# Tuning a nanobody against an anti-anti-sigma factor, one candidate at a time

The target was the anti-anti-sigma factor from *Stenotrophobium rhamnosiphilum*, possibly one domain of it. The binder was a nanobody, numbered sequentially along the chain. All structures, and the direction of every binding change, were predicted computationally; no measurement confirmed them.

Target sequence: MANSMTTLPTTLSFSTVSALLPQADTLIASGALDLSGVTRADSAGISLLLELNRRAQARGVQLRMTGANEQIRSLLSFFGLDEILTLA

Starting binder sequence: QVQLVETGGGLVQAGGSLRLSCAASGNISSILATGWFRQAPGKQRELVAAIDDEGFIRYADSVKGRFTISRDNTKGSVYLQMNSLKPEDTAVYYCAALARGPSDKSYDYWGRGTQVTVSS

Predicted starting complex, target first:
């Protein structure tokens, strides 16, 4: 069980994303993804969020991303990704 | 503070090419992402292309395959190569940057814009 992954790492980067992808179904299971502990995301991190959203959509679930800090929210909005992702 | 200056706009025939440049000055180490936005008369401003400080790139669907964004990290310059231009690409093109500020806040900075006109 991937219960150690109920809280995402502080940084969503290439090195941390590779450990998270095998646990994607667990991460999206509740329909919510808690970003409150994440302070930074690089391009691999953004790709992870997009992939998790895609997998949730395939299961008929709208994945809600909660607790994103101002910098992450501004970055996603700058790229127009708030139109694809649900930021709560 | 960050200041942004666009160059490279102008008049070009349909099918032609232009290259826009965005020079950044001031606190450029605070920049998290830089992008090109455009606004045609009577339309809302829209994202054209953006690149972050680690190389993540996103394009608007209408320009994919025709436009290429790139960044020169040593100069703090961002470029937009526009190929196969169409009359519907006619707009004022703005360079914009998202920069880190104090208290974990981010701020948008905008250039004055450069006109691109594509004639038939």

In the starting model, the binder faced a greasy patch on the target formed by Leu75, Phe78, Phe79 and Leu81, with Ser43 and Ile46 alongside. The binder's Ala33, Phe37, Leu47, Ala50 and Ala96 lined up against the phenylalanines. Its Phe56 and Leu98 reached further across the patch, and Arg58 combined packing with a hydrogen bond to the backbone of Phe79. Charge was less comfortable at the edges: the binder's Glu54 sat near the target's Asp42, and its Arg100 near the target's Arg40.

Each candidate below was built on the incumbent, the best design up to that point, and compared with it.

## Asp52 to Thr, Asp53 to Asn

With Asp52 to Thr and Asp53 to Asn, binding was predicted to improve. Asp52 had packed against the target's Phe79; Thr52 kept that contact and added Ser43. Position 53 had no steady contact before or after, and Glu54 lost its packing on Asp42. Removing negative charge from a loop that lies near the acidic Asp42 may have helped, though the two substitutions were not separated. Both were carried forward.

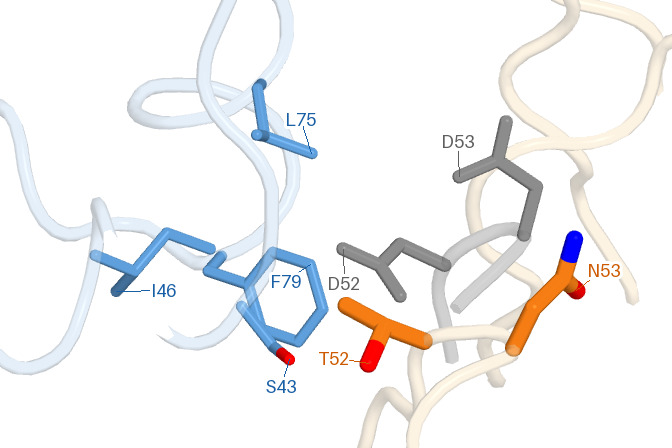
Asp52 to Thr and Asp53 to Asn near the target's Ser43, Ile46, Leu75 and Phe79, with old side chains gray, new ones orange and target residues blue. In every panel, a dashed line is a polar contact in that particular model; some don't hold up in repeat predictions, and the text doesn't count them.

## Leu98 to Met, Asp104 to Leu, Lys105 to Ala

The next candidate carried Leu98 to Met, Asp104 to Leu and Lys105 to Ala, and was predicted to underperform the incumbent by a wide margin. In the incumbent, Leu98 packed on the target's Ser74, Leu75 and Phe78, Asp104 paired backbone to backbone with Gln71, and Lys105 lay just within reach of Glu70. The variant's placement could not be modelled reliably, so its contacts explain nothing. Losing a positive charge near Glu70 may have contributed. All three substitutions were dropped.

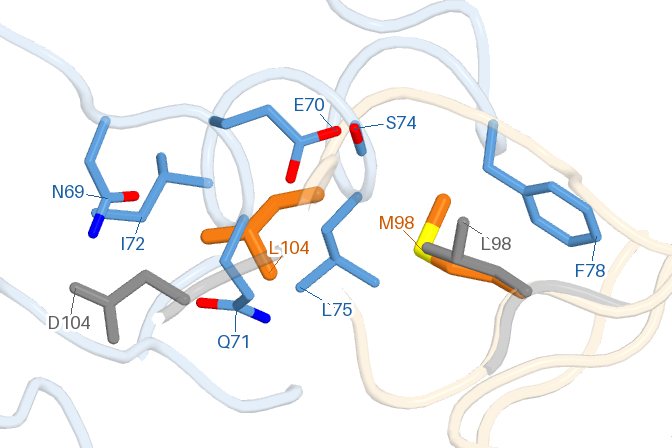
Leu98 to Met and Asp104 to Leu, laid onto the earlier pose, near the target's Gln71, Ser74, Leu75 and Phe78.

## Glu54 to Gln, Phe56 to Tyr

For the variant with Glu54 to Gln and Phe56 to Tyr, binding to the target probably deteriorated. Gln54 escaped the like charge of Asp42, packed on Ser43 and Ala44, and formed a hydrogen bond to Ser43 through its own backbone. Tyr56, however, gave up Phe56's contacts with Ser43, Ile46 and Phe79 for Ser47 and Glu51, keeping Leu50. New hydrogen bonds from Thr52 and Asn53 did not rescue the prediction. Tyrosine's polar hydroxyl may suit this greasy surface less well than plain phenylalanine. The incumbent stayed.

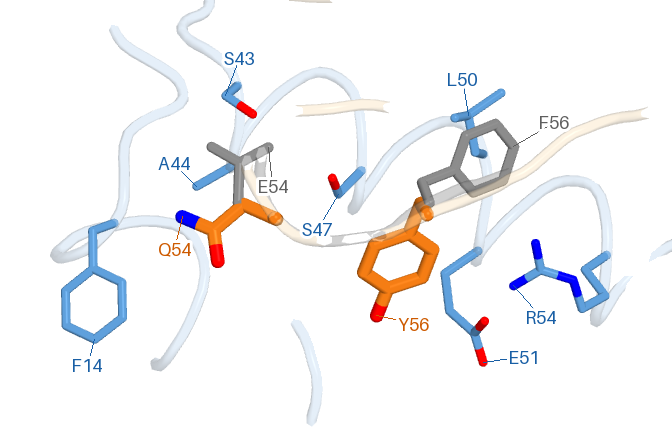
Glu54 to Gln and Phe56 to Tyr near the target's Ser43, Ala44, Ser47, Leu50 and Glu51.

## Ile51 to Thr, Asp104 to Ala

Predicted binding by the variant with Ile51 to Thr and Asp104 to Ala resembled that of the incumbent. Residue 51 only grazed the target's Phe79 in either form. Ala104 lost the backbone pairing with Gln71 and merely brushed against it. That loss might have been offset by removing a negative charge close to Glu70. With no gain predicted, neither substitution was kept.

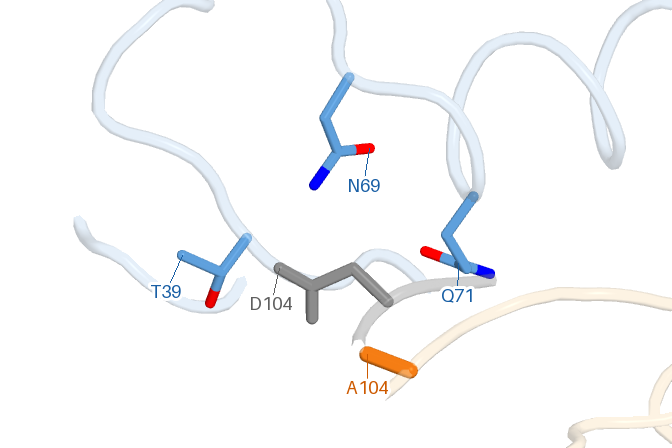
Asp104 to Ala near the target's Thr39, Asn69 and Gln71.

## Ala33 to Gly, Ile51 to Val, Arg100 to His

Modeling suggested that, upon Ala33 to Gly, Ile51 to Val and Arg100 to His, the binder lost a great deal of affinity for the target. Ala33 had packed on both Phe78 and Phe79; Gly33 only grazed Phe78. His100 lost Arg100's packing on the target's Arg40, while Val51 touched Phe79 as lightly as isoleucine had. Glycine has no side chain to cover the phenylalanines, a likely part of the problem, but the substitutions were tested together. None was kept.

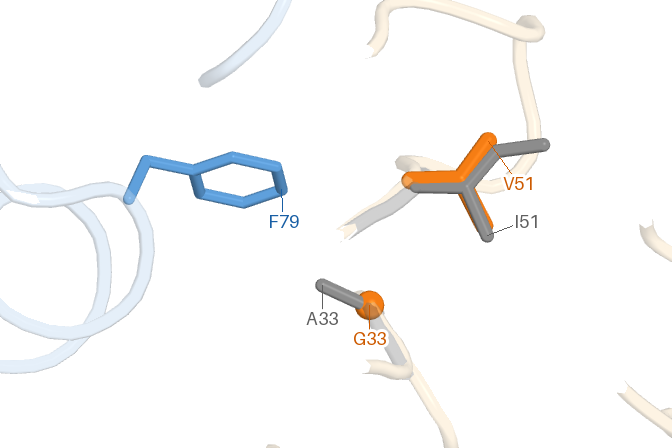
Ala33 to Gly and Ile51 to Val near the target's Phe79.

## Glu54 to Asp, Lys105 to Arg

The next variant had Glu54 to Asp and Lys105 to Arg on the binder; its predicted affinity increased relative to the incumbent. Asp54 still sat near the target's Asp42, but its side chain now hydrogen-bonded to Ser43, including that residue's backbone, and packed against it. Arg105 lightly touched Gln71 as well as Glu70. The shorter acid may simply fit better beside Ser43, though the share due to each substitution is unknown. Both were carried forward.

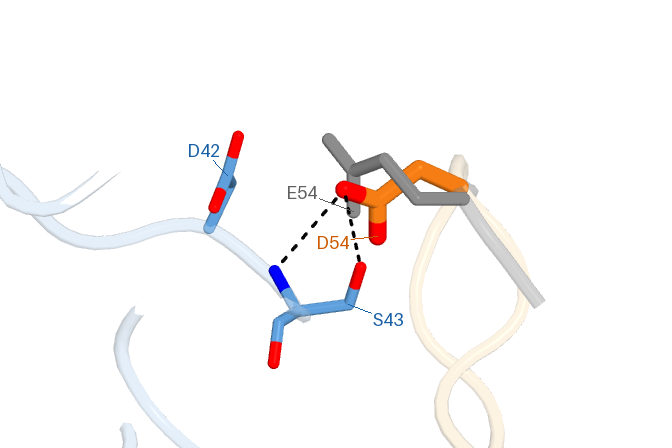
Glu54 to Asp near the target's Asp42 and Ser43.

## Gly101 to Leu, Asp104 to Asn, Ser106 to Ala

With Gly101 to Leu, Asp104 to Asn and Ser106 to Ala, binding was again predicted to improve. Asn104 packed on the target's Asn69 and paired backbone to backbone with Gln71. Leu101 made light contact with Gln71. Ala106 gave up hydrogen bonds to Glu70 and Ser74, while the neighboring Arg105 packed on Glu70 and bonded to Gln71 through its backbone. Asparagine may help by staying polar without adding negative charge near Glu70. No single substitution can claim the gain; all three were carried forward.

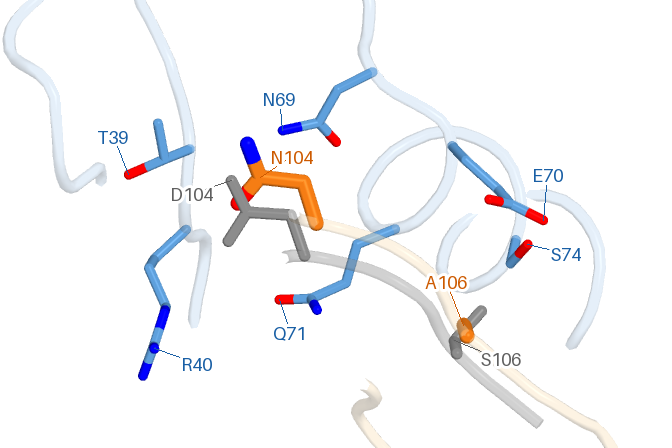
Asp104 to Asn and Ser106 to Ala near the target's Asn69, Glu70, Gln71 and Ser74.

## Ala33 to Ser, Thr34 to Pro, Asp108 to Glu

The next binder, carrying Ala33 to Ser, Thr34 to Pro and Asp108 to Glu, was predicted to fall far short of the incumbent in binding the target. Ala33 had packed on Phe78 and Phe79, while Thr34 and Asp108 each lightly touched Phe78. The model offered no dependable placement for the variant, so the cause stays open. Serine's polarity against two phenylalanines is one possible contributor. The incumbent was unchanged.

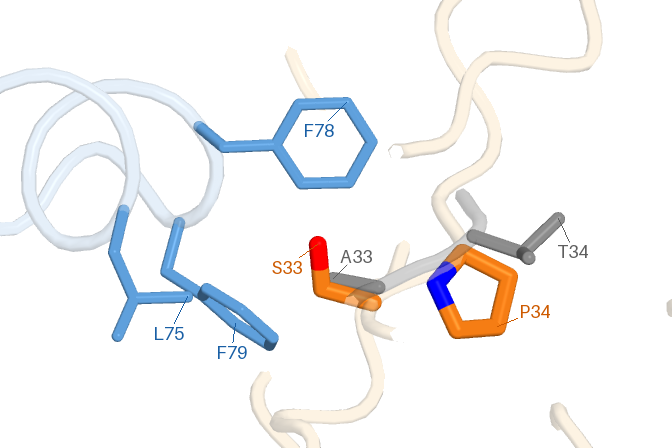
Ala33 to Ser and Thr34 to Pro, laid onto the earlier pose, near the target's Leu75, Phe78 and Phe79.

## Thr34 to Val, Ala50 to Trp, Asn104 to Lys

For the variant with Thr34 to Val, Ala50 to Trp and Asn104 to Lys, binding to the target probably deteriorated severely. Trp50 packed on Phe79 and hydrogen-bonded to its backbone, but lost Ala50's contact with Phe78. The binder shifted on the target: Lys104 left Asn69 and Gln71 and only skimmed Phe14, Leu47 lost Phe79, and Asp54 lost its bond to the backbone of Ser43. Tryptophan's bulk in place of a small alanine may have forced the move. None of the three was kept.

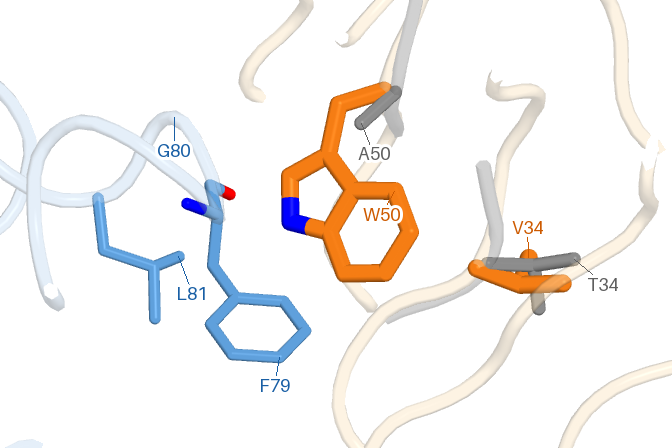
Ala50 to Trp and Thr34 to Val near the target's Phe79, Gly80 and Leu81.

## Ala33 to Val, Arg58 to Tyr, Asp108 to Leu

Predicted binding by the variant with Ala33 to Val, Arg58 to Tyr and Asp108 to Leu trailed far behind that of the incumbent. Val33 still packed on both phenylalanines, and Leu108 gained packing on Phe78. Arg58 had packed on Phe79 and Leu81 while hydrogen-bonding to the backbone of Phe79 and Gly80; Tyr58 kept only the Phe79 packing. Losing arginine's charged, polar end is a plausible cause, not an isolated one. The incumbent remained.

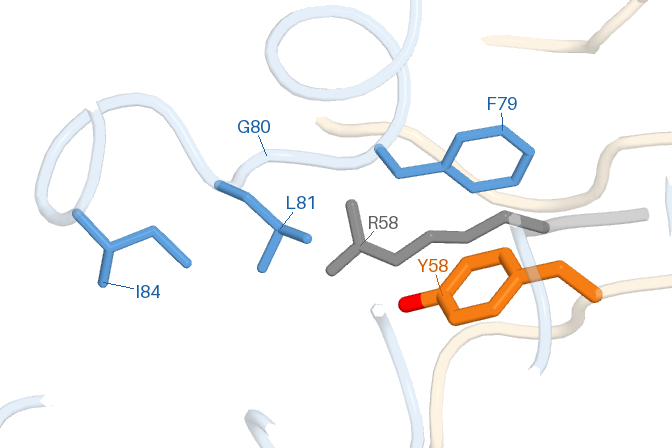
Arg58 to Tyr near the target's Phe79, Gly80, Leu81 and Ile84.

## Phe56 to Ile, Leu101 to Ile

Modeling suggested that, upon Phe56 to Ile and Leu101 to Ile, the binder lost much of its affinity for the target. Phe56 had spanned Ser43, Ile46, Leu50, Phe79 and Leu81; Ile56 held only Ser43. Asp54 also lost its packing and backbone bond at Ser43. A new salt bridge between Arg105 and the target's Glu70 did not compensate. Isoleucine is probably too small, and lacks the aromatic ring, to cover the same surface. Neither substitution was kept.

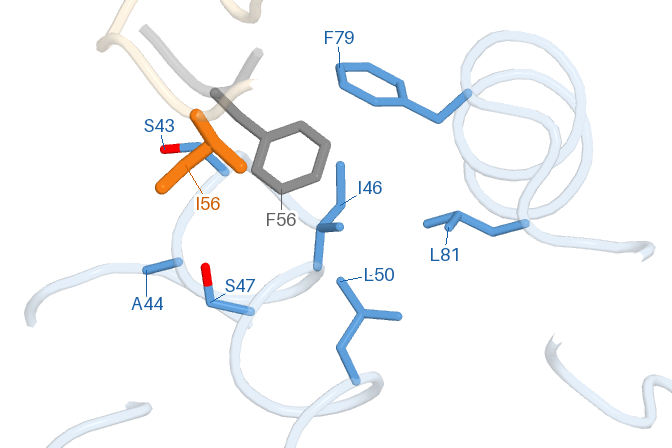
Phe56 to Ile near the target's Ser43, Ile46, Leu50, Phe79 and Leu81.

## Phe56 to Leu, Asn104 to Gly, Arg105 to Glu

This variant had Phe56 to Leu, Asn104 to Gly and Arg105 to Glu on the binder; its predicted affinity decreased greatly relative to the incumbent. Leu56 kept only Leu50 from phenylalanine's broad footprint. Gly104 lost both Asn69 and the backbone pairing with Gln71, and Glu105 had no steady contact. Placing a negative charge near the target's Glu70 was probably unfavorable, but the combination hides each share. All three were dropped.

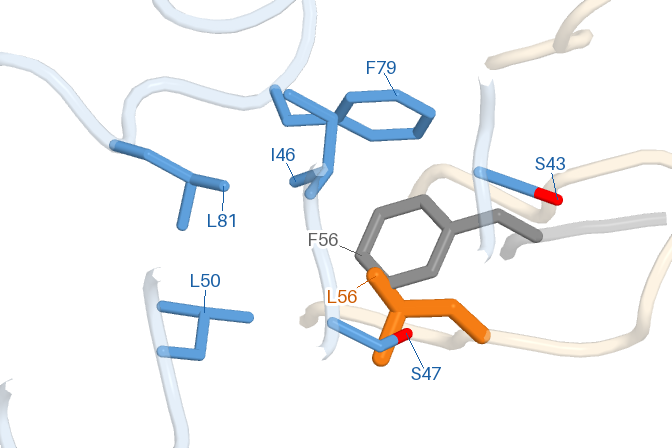
Phe56 to Leu near the target's Ser43, Ile46, Leu50, Phe79 and Leu81.

## Thr34 to Met, Tyr107 to Lys

With Thr34 to Met and Tyr107 to Lys, binding was predicted to hold about steady. Met34 grazed the target's Phe78 much as threonine had, and residue 107 had no steady contact in either form. So little changed at the interface that a flat result is unsurprising. The substitutions were not carried forward.

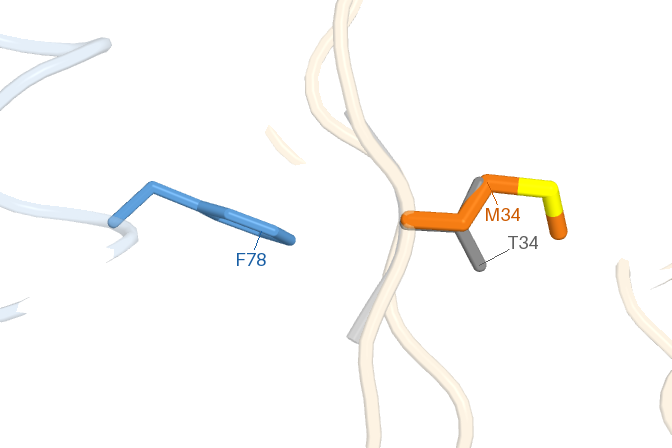
Thr34 to Met near the target's Phe78.

## Arg100 to Pro, Asp108 to Thr

The next binder, carrying Arg100 to Pro and Asp108 to Thr, was predicted to roughly match the incumbent in binding the target. Arg100 had packed on Arg40 and Gln71 and hydrogen-bonded to Gln71; Pro100 only brushed Gln71. Residue 108 touched Phe78 lightly throughout. Relief from the like charge of Arg40 may have paid for the lost contacts. The incumbent stayed.

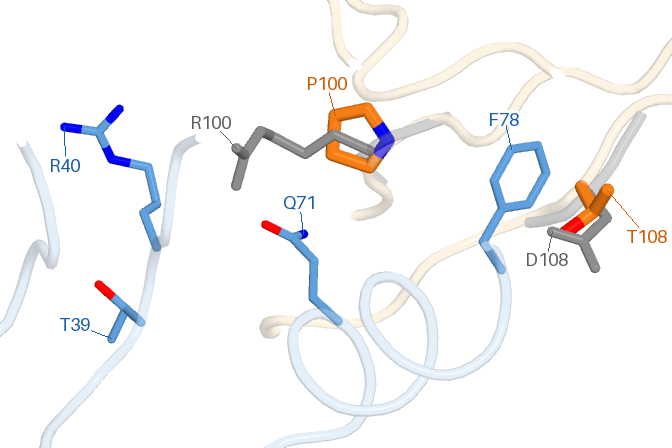
Arg100 to Pro and Asp108 to Thr near the target's Arg40, Gln71 and Phe78.

## Ala33 to Gly, Leu98 to Gly

For the variant with Ala33 to Gly and Leu98 to Gly, binding to the target probably deteriorated sharply. Ala33 had packed on Phe78 and Phe79, and Leu98 on Ser74, Leu75 and Phe78. No reliable pose emerged for the variant, but removing both nonpolar side chains plausibly stripped cover from the greasy patch. Neither glycine was kept.

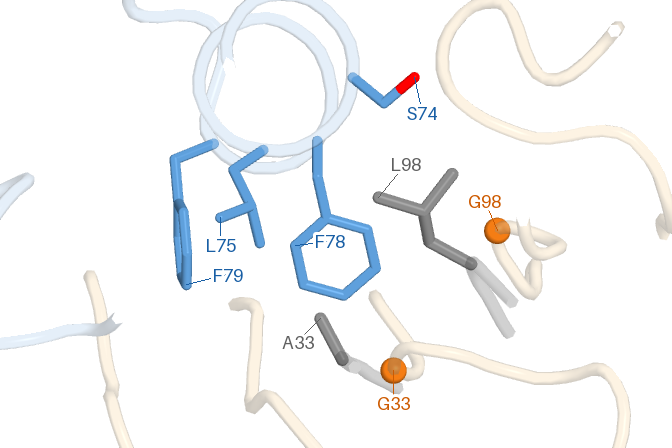
Ala33 to Gly and Leu98 to Gly near the target's Ser74, Leu75, Phe78 and Phe79.

## Arg100 to Pro, Tyr107 to Lys

Predicted binding by the variant with Arg100 to Pro and Tyr107 to Lys was about the same as that of the incumbent. Pro100 again traded arginine's packing and hydrogen bond for a light touch on Gln71, and position 107 again stayed clear of the target. As before, escaping the target's Arg40 may have balanced the loss. Neither substitution was carried forward.

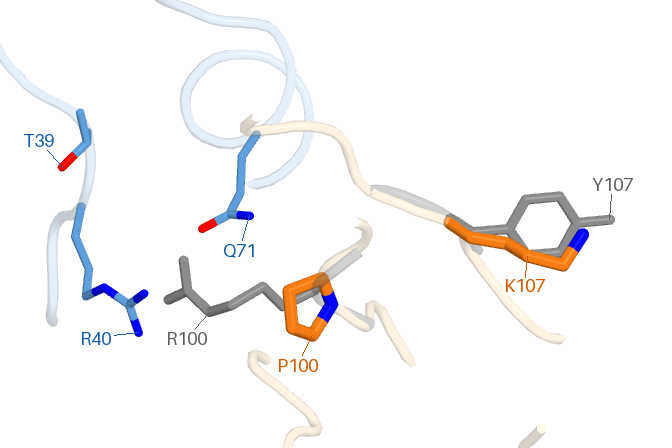
Arg100 to Pro and Tyr107 to Lys near the target's Thr39, Arg40 and Gln71.

## Arg58 to Thr, Leu98 to Phe

Modeling suggested that, upon Arg58 to Thr and Leu98 to Phe, the binder lost affinity for the target by a wide margin. These positions had supplied Arg58's packing and backbone hydrogen bonds around Phe79 and Gly80, and Leu98's packing on Ser74, Leu75 and Phe78. The variant's pose was too uncertain to show what replaced them. Threonine is probably too short to do arginine's work. The incumbent was unchanged.

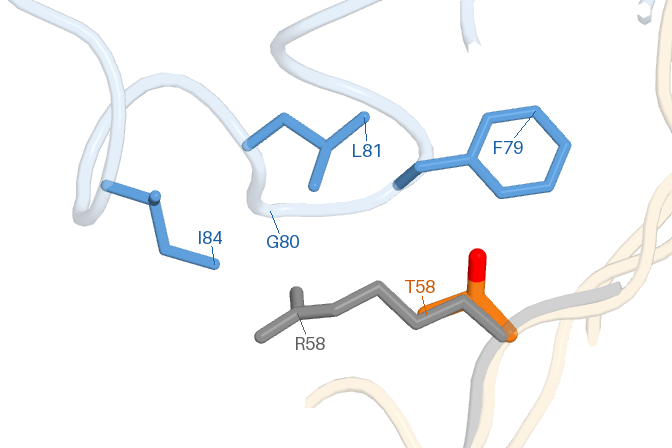
Arg58 to Thr, laid onto the earlier pose, near the target's Phe79, Gly80, Leu81 and Ile84.

## Phe56 to Gly, Arg58 to Ile

This variant had Phe56 to Gly and Arg58 to Ile on the binder; its predicted affinity decreased greatly relative to the incumbent. Gly56 barely met Ser47 and Leu50. Ile58 packed on Leu50 and Phe79 but lost arginine's hydrogen bonds to the target's backbone, which a purely nonpolar side chain cannot make. Ala50 also lost Phe78, and Asp54 its bond to the backbone of Ser43. Neither substitution was kept.

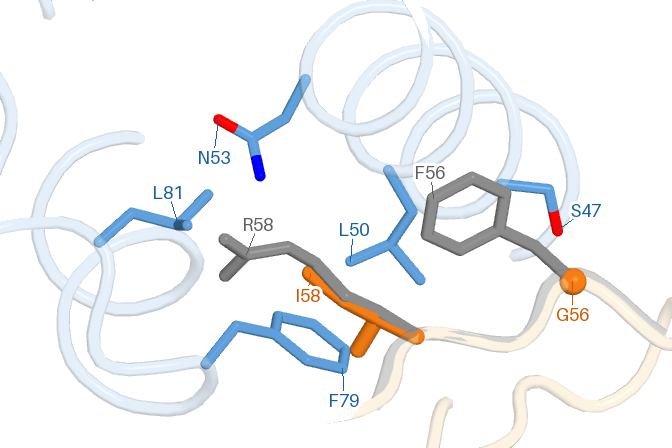
Phe56 to Gly and Arg58 to Ile near the target's Ser47, Leu50, Phe79 and Leu81.

## The overall best design

The best design was the incumbent that emerged with Leu101, Asn104 and Ala106. It also carried Thr52, Asn53, Asp54 and Arg105, and was predicted to bind far better than the starting binder.

Final binder sequence: QVQLVETGGGLVQAGGSLRLSCAASGNISSILATGWFRQAPGKQRELVAAITNDGFIRYADSVKGRFTISRDNTKGSVYLQMNSLKPEDTAVYYCAALARLPSNRAYDYWGRGTQVTVSS

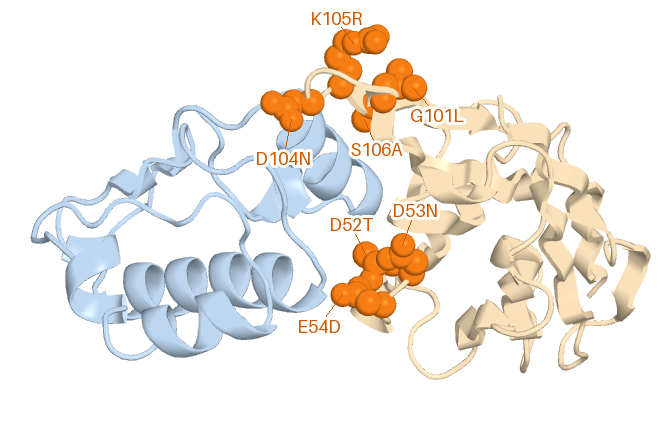
The whole final complex, with the target pale blue, the binder pale orange and the side chains that differ from the start shown as orange spheres.

## What this target wants from a binder

The predictions favored close, nonpolar cover over the target's Phe78 and Phe79. At binder position 33, alanine was favored: glycine, serine and valine all appeared in much weaker candidates. Position 50 likewise favored a small alanine over tryptophan. Leu98 was best left alone, since methionine, glycine and phenylalanine all came with large predicted losses. Position 56 called for phenylalanine; tyrosine accompanied a plain loss, and isoleucine, leucine or glycine larger ones. Because these substitutions came in combinations, each preference is strong but not proven separately.

Position 58 favored arginine, whose side chain could both pack and hydrogen-bond to the target's backbone; tyrosine, threonine and isoleucine all came with large losses. Near Ser43, a short acid at position 54 looked useful, alongside uncharged polar residues at 52 and 53. Near Glu70, the predictions favored a positive side chain at 105 and asparagine at 104, while lysine or glycine at 104 appeared only in much weaker candidates.

Some positions looked forgiving. Proline at 100 was tolerated twice despite lost contacts, and methionine at 34, lysine at 107 and threonine at 108 were tolerated in the pairs tested. What to avoid, on this evidence, is trimming or adding bulk against the phenylalanines, replacing Arg58, and placing negative charge beside Glu70.